The target was a CARD domain-containing protein from Oryzias. Its binding site combined a helical patch of aromatic and aliphatic side chains, edged by an aspartate, with a neighbouring acidic loop region.

Target sequence: TRQQPPPPSMVRDFVQKYKMELITSVADPDPLFDLLLHKKVLSDHSYSEIKALPTDEKKMSKLLMGPYLEAKPACDIVYDFLKKEQPYLVFDLLQK

Starting minibinder, 64 residues: MSEEEIERILMKALQVLNEIRKNGKRSPEYEAIIAALRIAMRRVKGRSLRKFIRNLLRRLEAYA

Co-folded model of the target and the binder:
Amino acid sequence: TRQQPPPPSMVRDFVQKYKMELITSVADPDPLFDLLLHKKVLSDHSYSEIKALPTDEKKMSKLLMGPYLEAKPACDIVYDFLKKEQPYLVFDLLQK
Amino acid sequence: MSEEEIERILMKALQVLNEIRKNGKRSPEYEAIIAALRIAMRRVKGRSLRKFIRNLLRRLEAYA
Repeated sequence: TRQQPPPPSMVRDFVQKYKMELITSVADPDPLFDLLLHKKVLSDHSYSEIKALPTDEKKMSKLLMGPYLEAKPACDIVYDFLKKEQPYLVFDLLQK
Repeated sequence: MSEEEIERILMKALQVLNEIRKNGKRSPEYEAIIAALRIAMRRVKGRSLRKFIRNLLRRLEAYA
């Protein structure tokens, strides 16, 4: 079992490894979608499509199971956002 | 409730969960941390932190 979390900057596969847990655990994800639109990871169409879904879980599922985060830089943006905004969730997942 | 107190409660709760997972036994502080988490869930602001606390409670209560 892990004793310490890894250094924050070095978890490149975090989003892919913990995809299912993130779908169920992340609340209030709209600020993440705003960031991803700003960073050009999401198009205006994809952004609107995701935000129209009725629940946080459906929104996160669409984001994480869709084609939007196949590139490493996009996954890094999501990780950095979660580390900053939901550090206890990130810590919990990394120590499993 | 201060941010520092919330952090202590959350870190203890994660420690207790880890001890149960590794050792198969409840920590001596098991009941106290559940009570502290219930208070924290009512006091924290924001959906993200409240949802996280709710998740911790569900995981701890599974070992009741």

Binder helices 1 and 3 covered target Tyr88, Leu89, Phe91 and Asp92, and helix 3 also reached target Thr24, Ser25, Ala27, Asp28 and Asp56. All structures and binding outcomes here were computed, not measured. Each mutant was made from the parent sequence, meaning the best binder up to that point.

## Mutant 1: L14H+K51E

Binder Leu14 lay against target Phe91 and Asp92, while binder Lys51 hydrogen-bonded to the target's Thr24 backbone and touched its Ser25 and Ala27. With L14H+K51E, predicted affinity fell far below the parent sequence's. No reliable pose emerged. Lost hydrophobic packing and a new negative charge near the acidic loop may both have contributed.

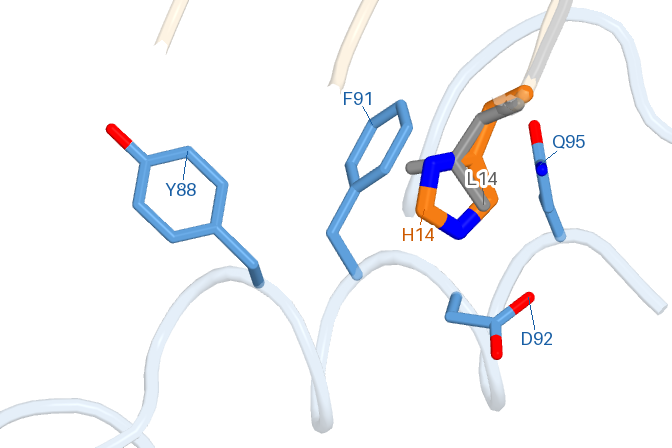
L14H overlaid on the parent pose, with the old side chain gray, the new one orange, and target Tyr88, Phe91, Asp92 and Gln95 blue. Each close-up shows one of several predicted models, with close polar atoms joined by dashes; some don't hold up in repeat predictions, and the text doesn't count them.

## Mutant 2: L14K+K51N

L14K+K51N replaced the same packing leucine and backbone-bonding lysine. Judged against the parent sequence, the modelled hold was far looser. The binder could not be placed with confidence. Lysine may suit the target's Phe91 ring poorly, and asparagine may be too short to reach its Thr24.

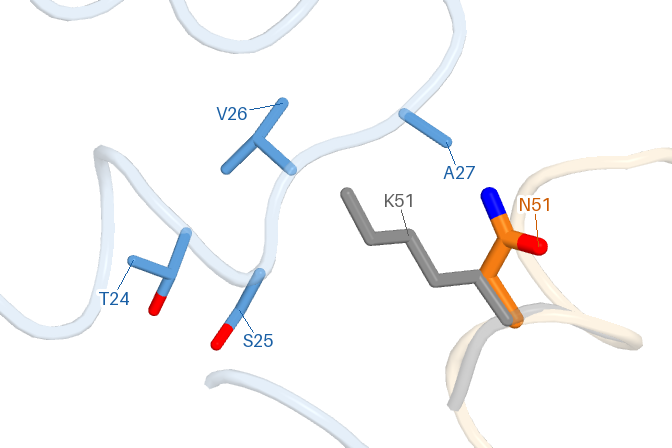
K51N overlaid on the parent pose, beside target Thr24 to Ala27.

## Mutant 3: R47Y+F52M

Binder Arg47 formed salt bridges with target Asp28 and Asp56, and binder Phe52 rested on target Tyr88, Leu89 and Asp92. R47Y+F52M was predicted to be a much weaker binder than the parent sequence. Its pose was uncertain, plausibly because charge pairing and aromatic packing were removed together.

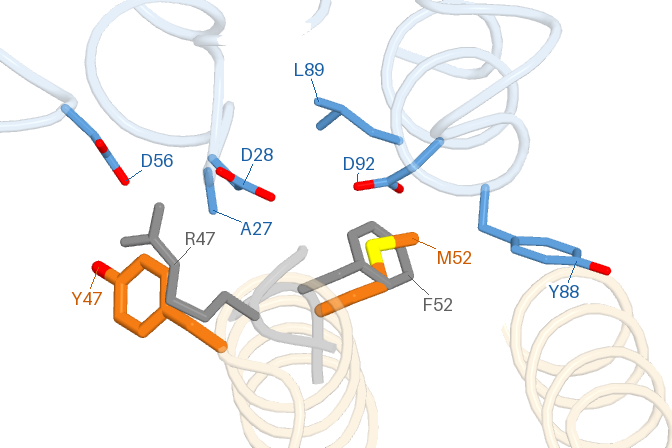
R47Y+F52M with target Asp28, Asp56, Tyr88, Leu89 and Asp92.

## Mutant 4: R21I+R47K

R21I+R47K changed binder Arg21, which grazed target Gln95, and the salt-bridging Arg47. The mutant was expected to bind less strongly. No dependable contacts were available to explain this, although lysine may span two carboxylates less well than arginine's broad guanidinium group.

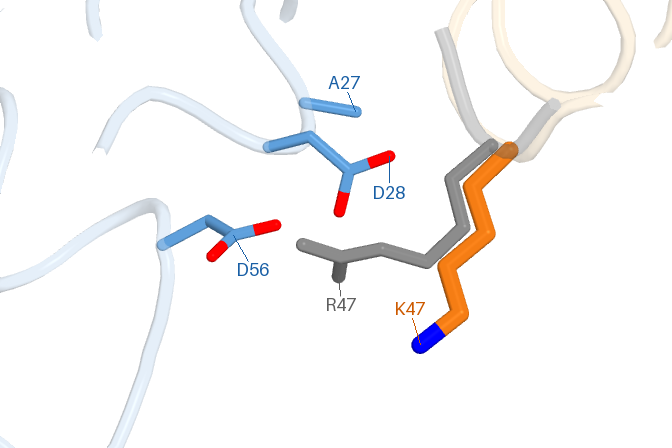
R47K with target Ala27, Asp28 and Asp56.

## Mutant 5: L14F+R47A

L14F+R47A altered the leucine beside target Phe91 and the arginine bridging target Asp28 and Asp56. Computed binding dropped. Binder Phe14 kept the leucine's partners, but Ala47 only brushed target Ala27, making the lost salt bridges the likelier cause.

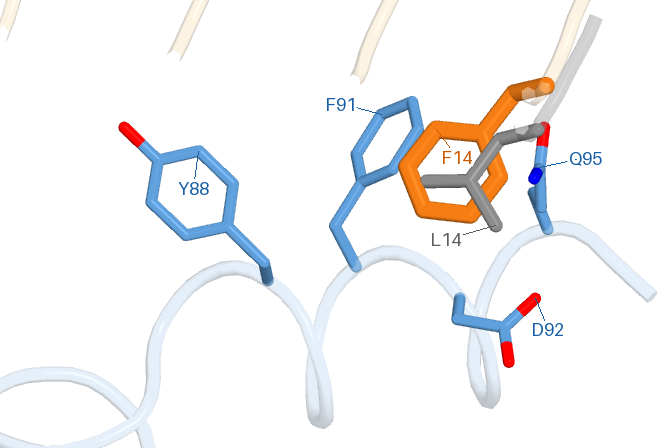
L14F with target Tyr88, Phe91, Asp92 and Gln95.

## Mutant 6: F52V+R59G

Binder Phe52 covered the hydrophobic patch, and binder Arg59 paired with target Asp92 near the like-charged target Lys96. The F52V+R59G complex was predicted to be far looser than the parent's. It had no trustworthy pose. Valine may underfill the patch, while glycine cannot form a salt bridge and may destabilize helix 3.

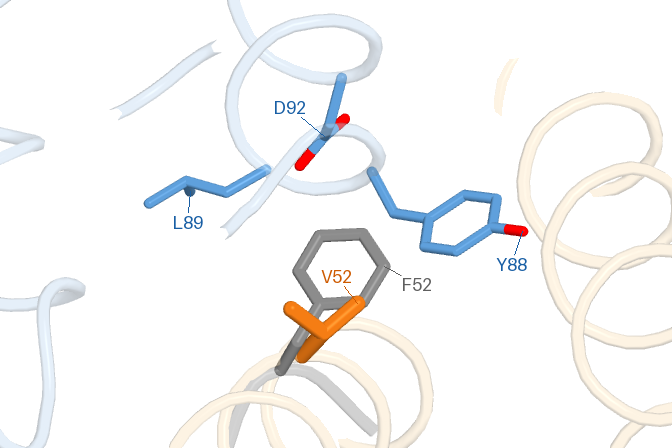
F52V overlaid on the parent pose, beside target Tyr88, Leu89 and Asp92.

## Mutant 7: E7V+R59H

E7V+R59H replaced binder Glu7, which leaned on target Tyr88, and the arginine paired with target Asp92. Predicted affinity was greatly diminished. Placement was unreliable, but a short, mostly neutral histidine would be unlikely to preserve the salt bridge.

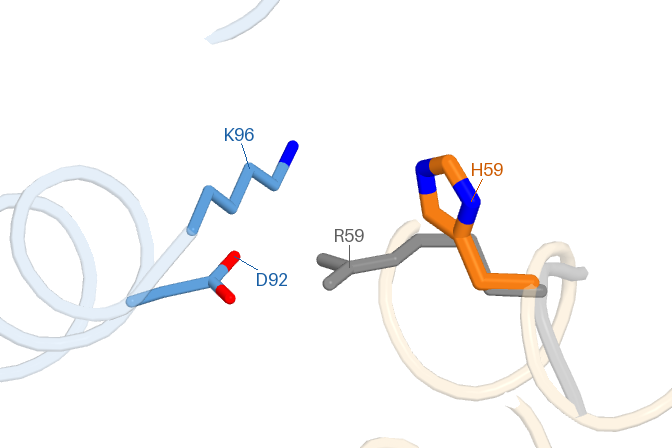
R59H overlaid on the parent pose, beside target Asp92 and Lys96.

## Mutant 8: K51E+F52L

K51E+F52L changed the lysine bonded to target Thr24 and the ring lying on target Tyr88 and Leu89. The modelled grip was much looser than the parent sequence's. No clear pose resulted, leaving charge repulsion and reduced packing as possible reasons.

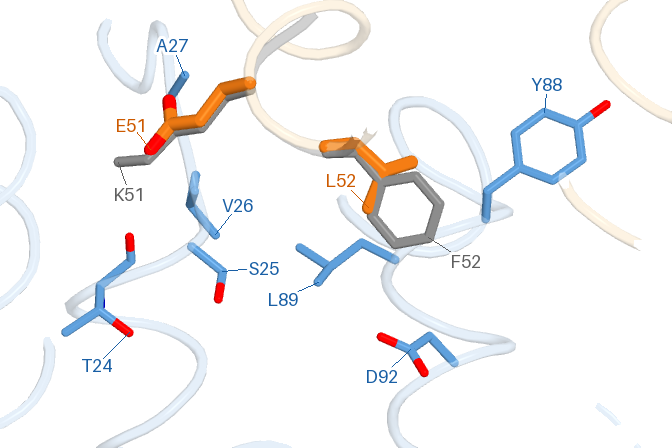
K51E+F52L overlaid on the parent pose, beside target Thr24 to Ala27, Tyr88, Leu89 and Asp92.

## Mutant 9: R47L+R59P

R47L+R59P replaced the arginines that engaged target Asp28, Asp56 and Asp92. Versus the parent sequence, it was predicted to be by far the weaker binder. Its position was unresolved. Neither new residue can pair with aspartate, and proline may also have distorted helix 3.

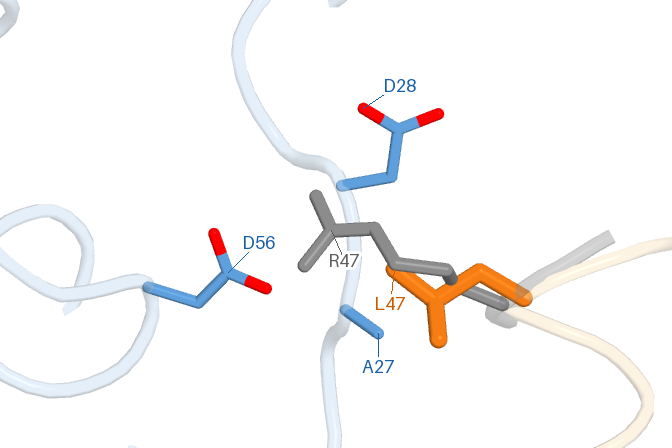
R47L overlaid on the parent pose, beside target Ala27, Asp28 and Asp56.

## Mutant 10: L14Y+R47W

L14Y+R47W put aromatics where leucine had met target Phe91 and arginine had met target Asp28 and Asp56. The mutant was expected to bind much less strongly. No credible pose was found, perhaps because a bulky neutral ring could not replace the charge at binder position 47.

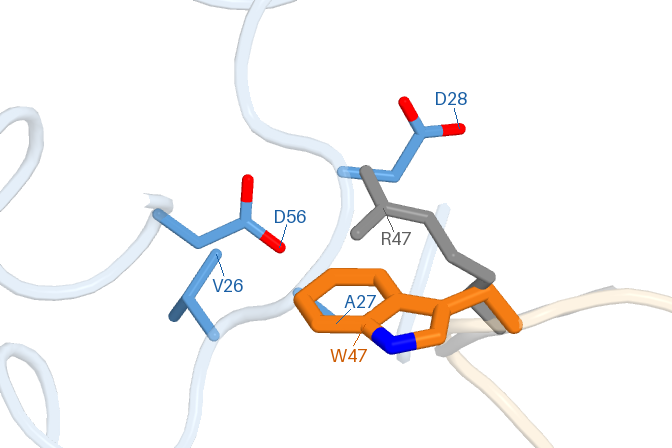
R47W overlaid on the parent pose, beside target Val26, Ala27, Asp28 and Asp56.

## Mutant 11: L14I+S48A

Binder Leu14 touched target Phe91 and Asp92, and binder Ser48 hydrogen-bonded to the target's Gln86 and Ala27 backbone. Given L14I+S48A, predicted binding rose, and this became the parent sequence. Ile14 kept the leucine's partners, while Ala48 sat against target Ala27 and Gln86 without those hydrogen bonds. Alanine's helix preference or a better isoleucine fit could explain the gain, but neither was tested alone.

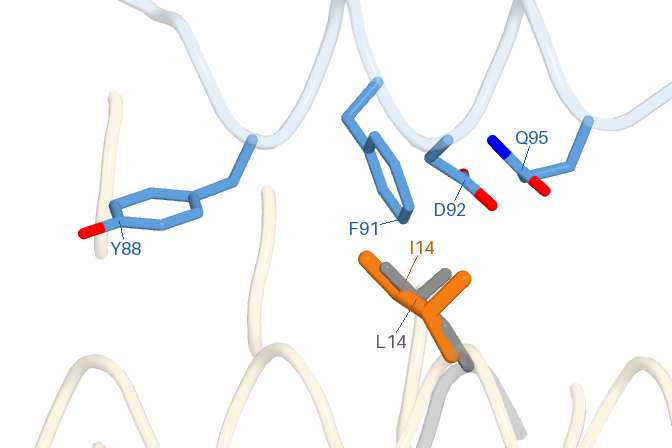
L14I with target Tyr88, Phe91, Asp92 and Gln95.

## Mutant 12: M11A+K51V

Binder Met11 lay across target Tyr88 and Phe91, and binder Lys51 still bonded to the target's Thr24 backbone. With M11A+K51V, computed affinity fell sharply from the new parent sequence. The pose was uncertain, and both shorter side chains may have fallen short of their partners.

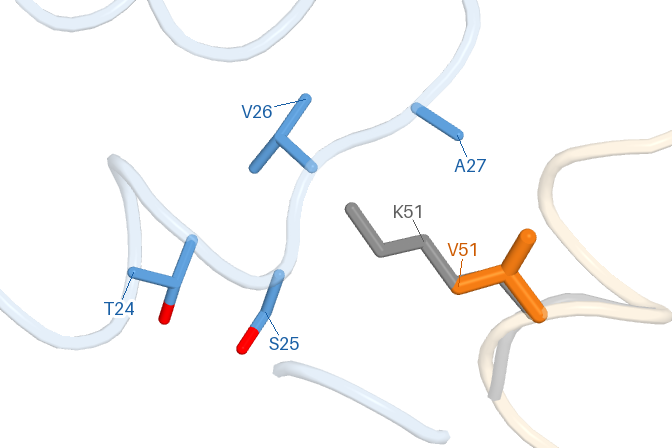
K51V overlaid on the parent pose, beside target Thr24 to Ala27.

## Mutant 13: E7H+F52H

E7H+F52H changed two binder residues that touched target Tyr88. Against the parent sequence, the predicted hold was far looser. Yet both histidines kept the old packing and added hydrogen bonds, His7 to target Tyr88 and His52 to target Asp92. The contacts did not explain the loss, though burying a polar ring at position 52 may have been costly.

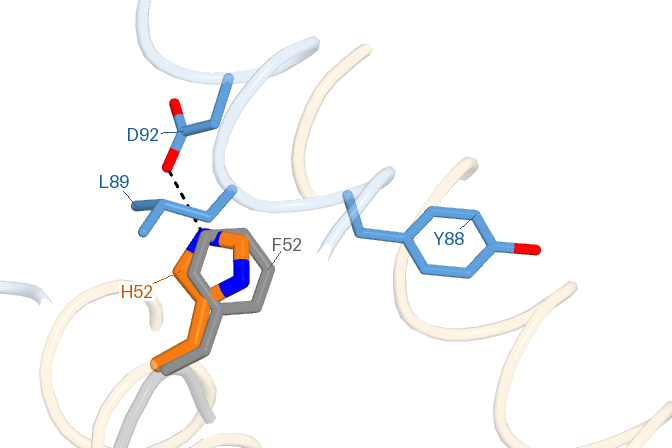
F52H with target Tyr88, Leu89 and Asp92.

## Mutant 14: N18Q+R47H

Binder Asn18 scarcely reached target Gln95, while binder Arg47 bridged target Asp28 and Asp56. N18Q+R47H was modelled as a weaker binder than the parent sequence. Gln18 settled against target Gln95, and His47 touched target Asp28 without salt bridges, whose loss probably outweighed the added packing.

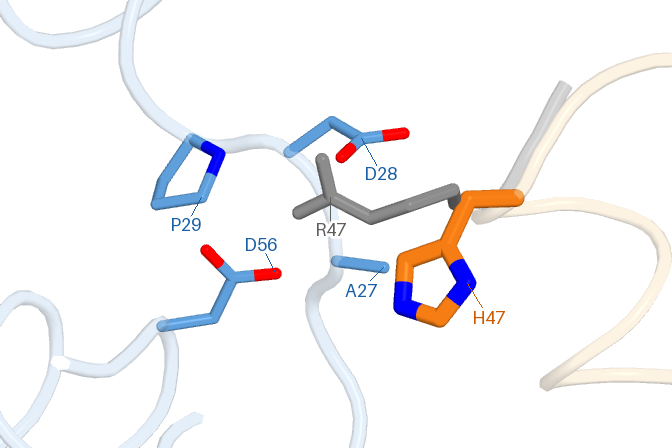
R47H with target Ala27, Asp28, Pro29 and Asp56.

## Mutant 15: I14M+F52L

I14M+F52L replaced the isoleucine on target Phe91 and the phenylalanine on target Tyr88 and Leu89, both of which also touched target Asp92. The predicted complex was much looser than the parent's. Met14 additionally reached target Tyr88, but Leu52 lost target Asp92, and binder Ala48 lost target Ala27. The smaller leucine may have seated helix 3 less well.

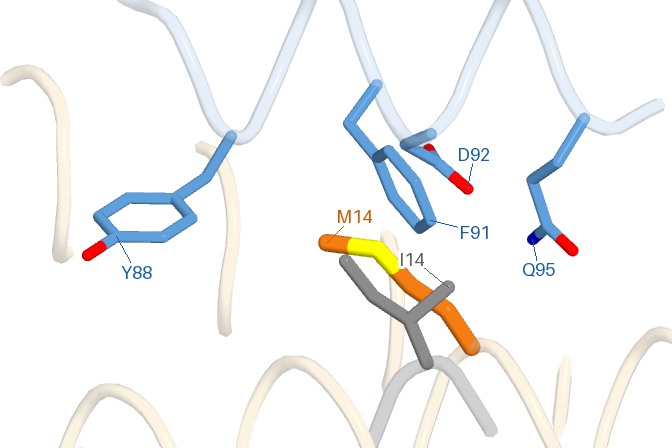
I14M with target Tyr88, Phe91, Asp92 and Gln95.

## Mutant 16: M11Y+L49V

Binder Met11 rested on target Tyr88 and Phe91, whereas binder Leu49 only skimmed that tyrosine. With M11Y+L49V, predicted affinity improved, and this became the parent sequence. Tyr11 kept both contacts and hydrogen-bonded to the backbone of target Tyr88, a residue Val49 now packed against. Binder Asn18 gained packing on target Gln95, while binder Glu7 left target Tyr88. Either substitution may have improved the fit around that residue.

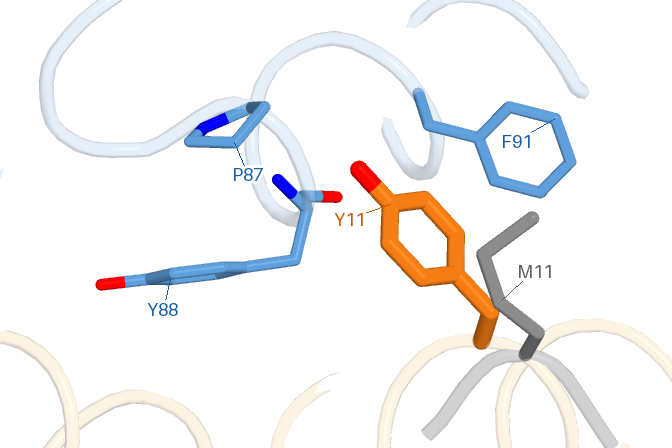
M11Y with target Pro87, Tyr88 and Phe91.

## Mutant 17: A13G+F52Y

Binder Ala13 had no consistent target contact, while binder Phe52 sat on target Tyr88, Leu89 and Asp92. A13G+F52Y was expected to bind far less strongly than the parent sequence. Tyr52 kept that packing and hydrogen-bonded to target Asp92, so the contacts offered no explanation. Burial of the hydroxyl, or glycine loosening helix 1, may have been responsible.

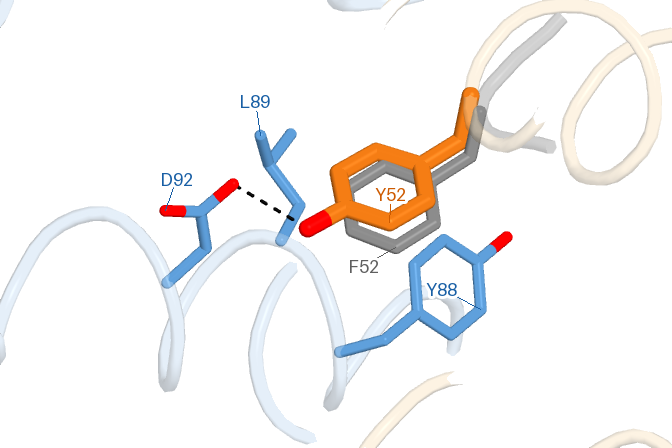
F52Y with target Tyr88, Leu89 and Asp92.

## The resulting design

The best design carried M11Y+L14I+S48A+L49V. It had a confidently modelled interface and was predicted to bind far better than the starting binder.

Final sequence: MSEEEIERILYKAIQVLNEIRKNGKRSPEYEAIIAALRIAMRRVKGRAVRKFIRNLLRRLEAYA

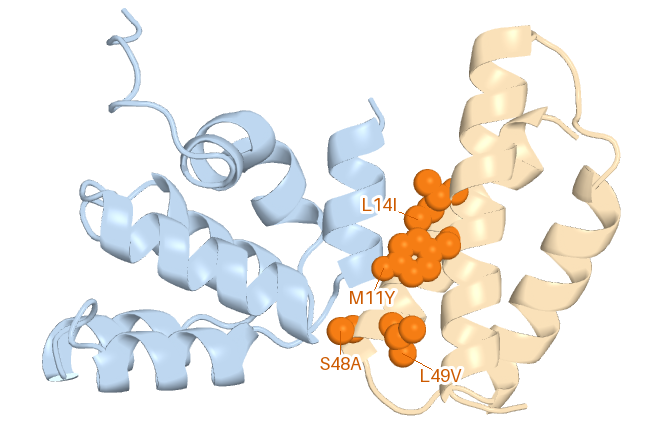
The final complex, with the target pale blue, the binder pale orange and the side chains of M11Y+L14I+S48A+L49V as orange spheres.

## What the target wanted

The predictions favored close hydrophobic cover of target Tyr88, Leu89 and Phe91, supplied by binder Leu10, Tyr11, Ile14, Val49 and Phe52, with Tyr11 adding a backbone hydrogen bond. Around this core they favored a small Ala48 against target Ala27 and long, positive binder side chains: Arg47 for target Asp28 and Asp56, Lys51 for the target's Thr24 backbone, and Arg59 for target Asp92.

Every mutant that replaced binder Arg47, Lys51, Phe52 or Arg59 was predicted to bind worse, although substitutions always came in pairs, so individual roles remained inferences. The predictions argued against removing those charges, putting polar residues at binder position 14, or making position 52 smaller or more polar, even when that added a hydrogen bond.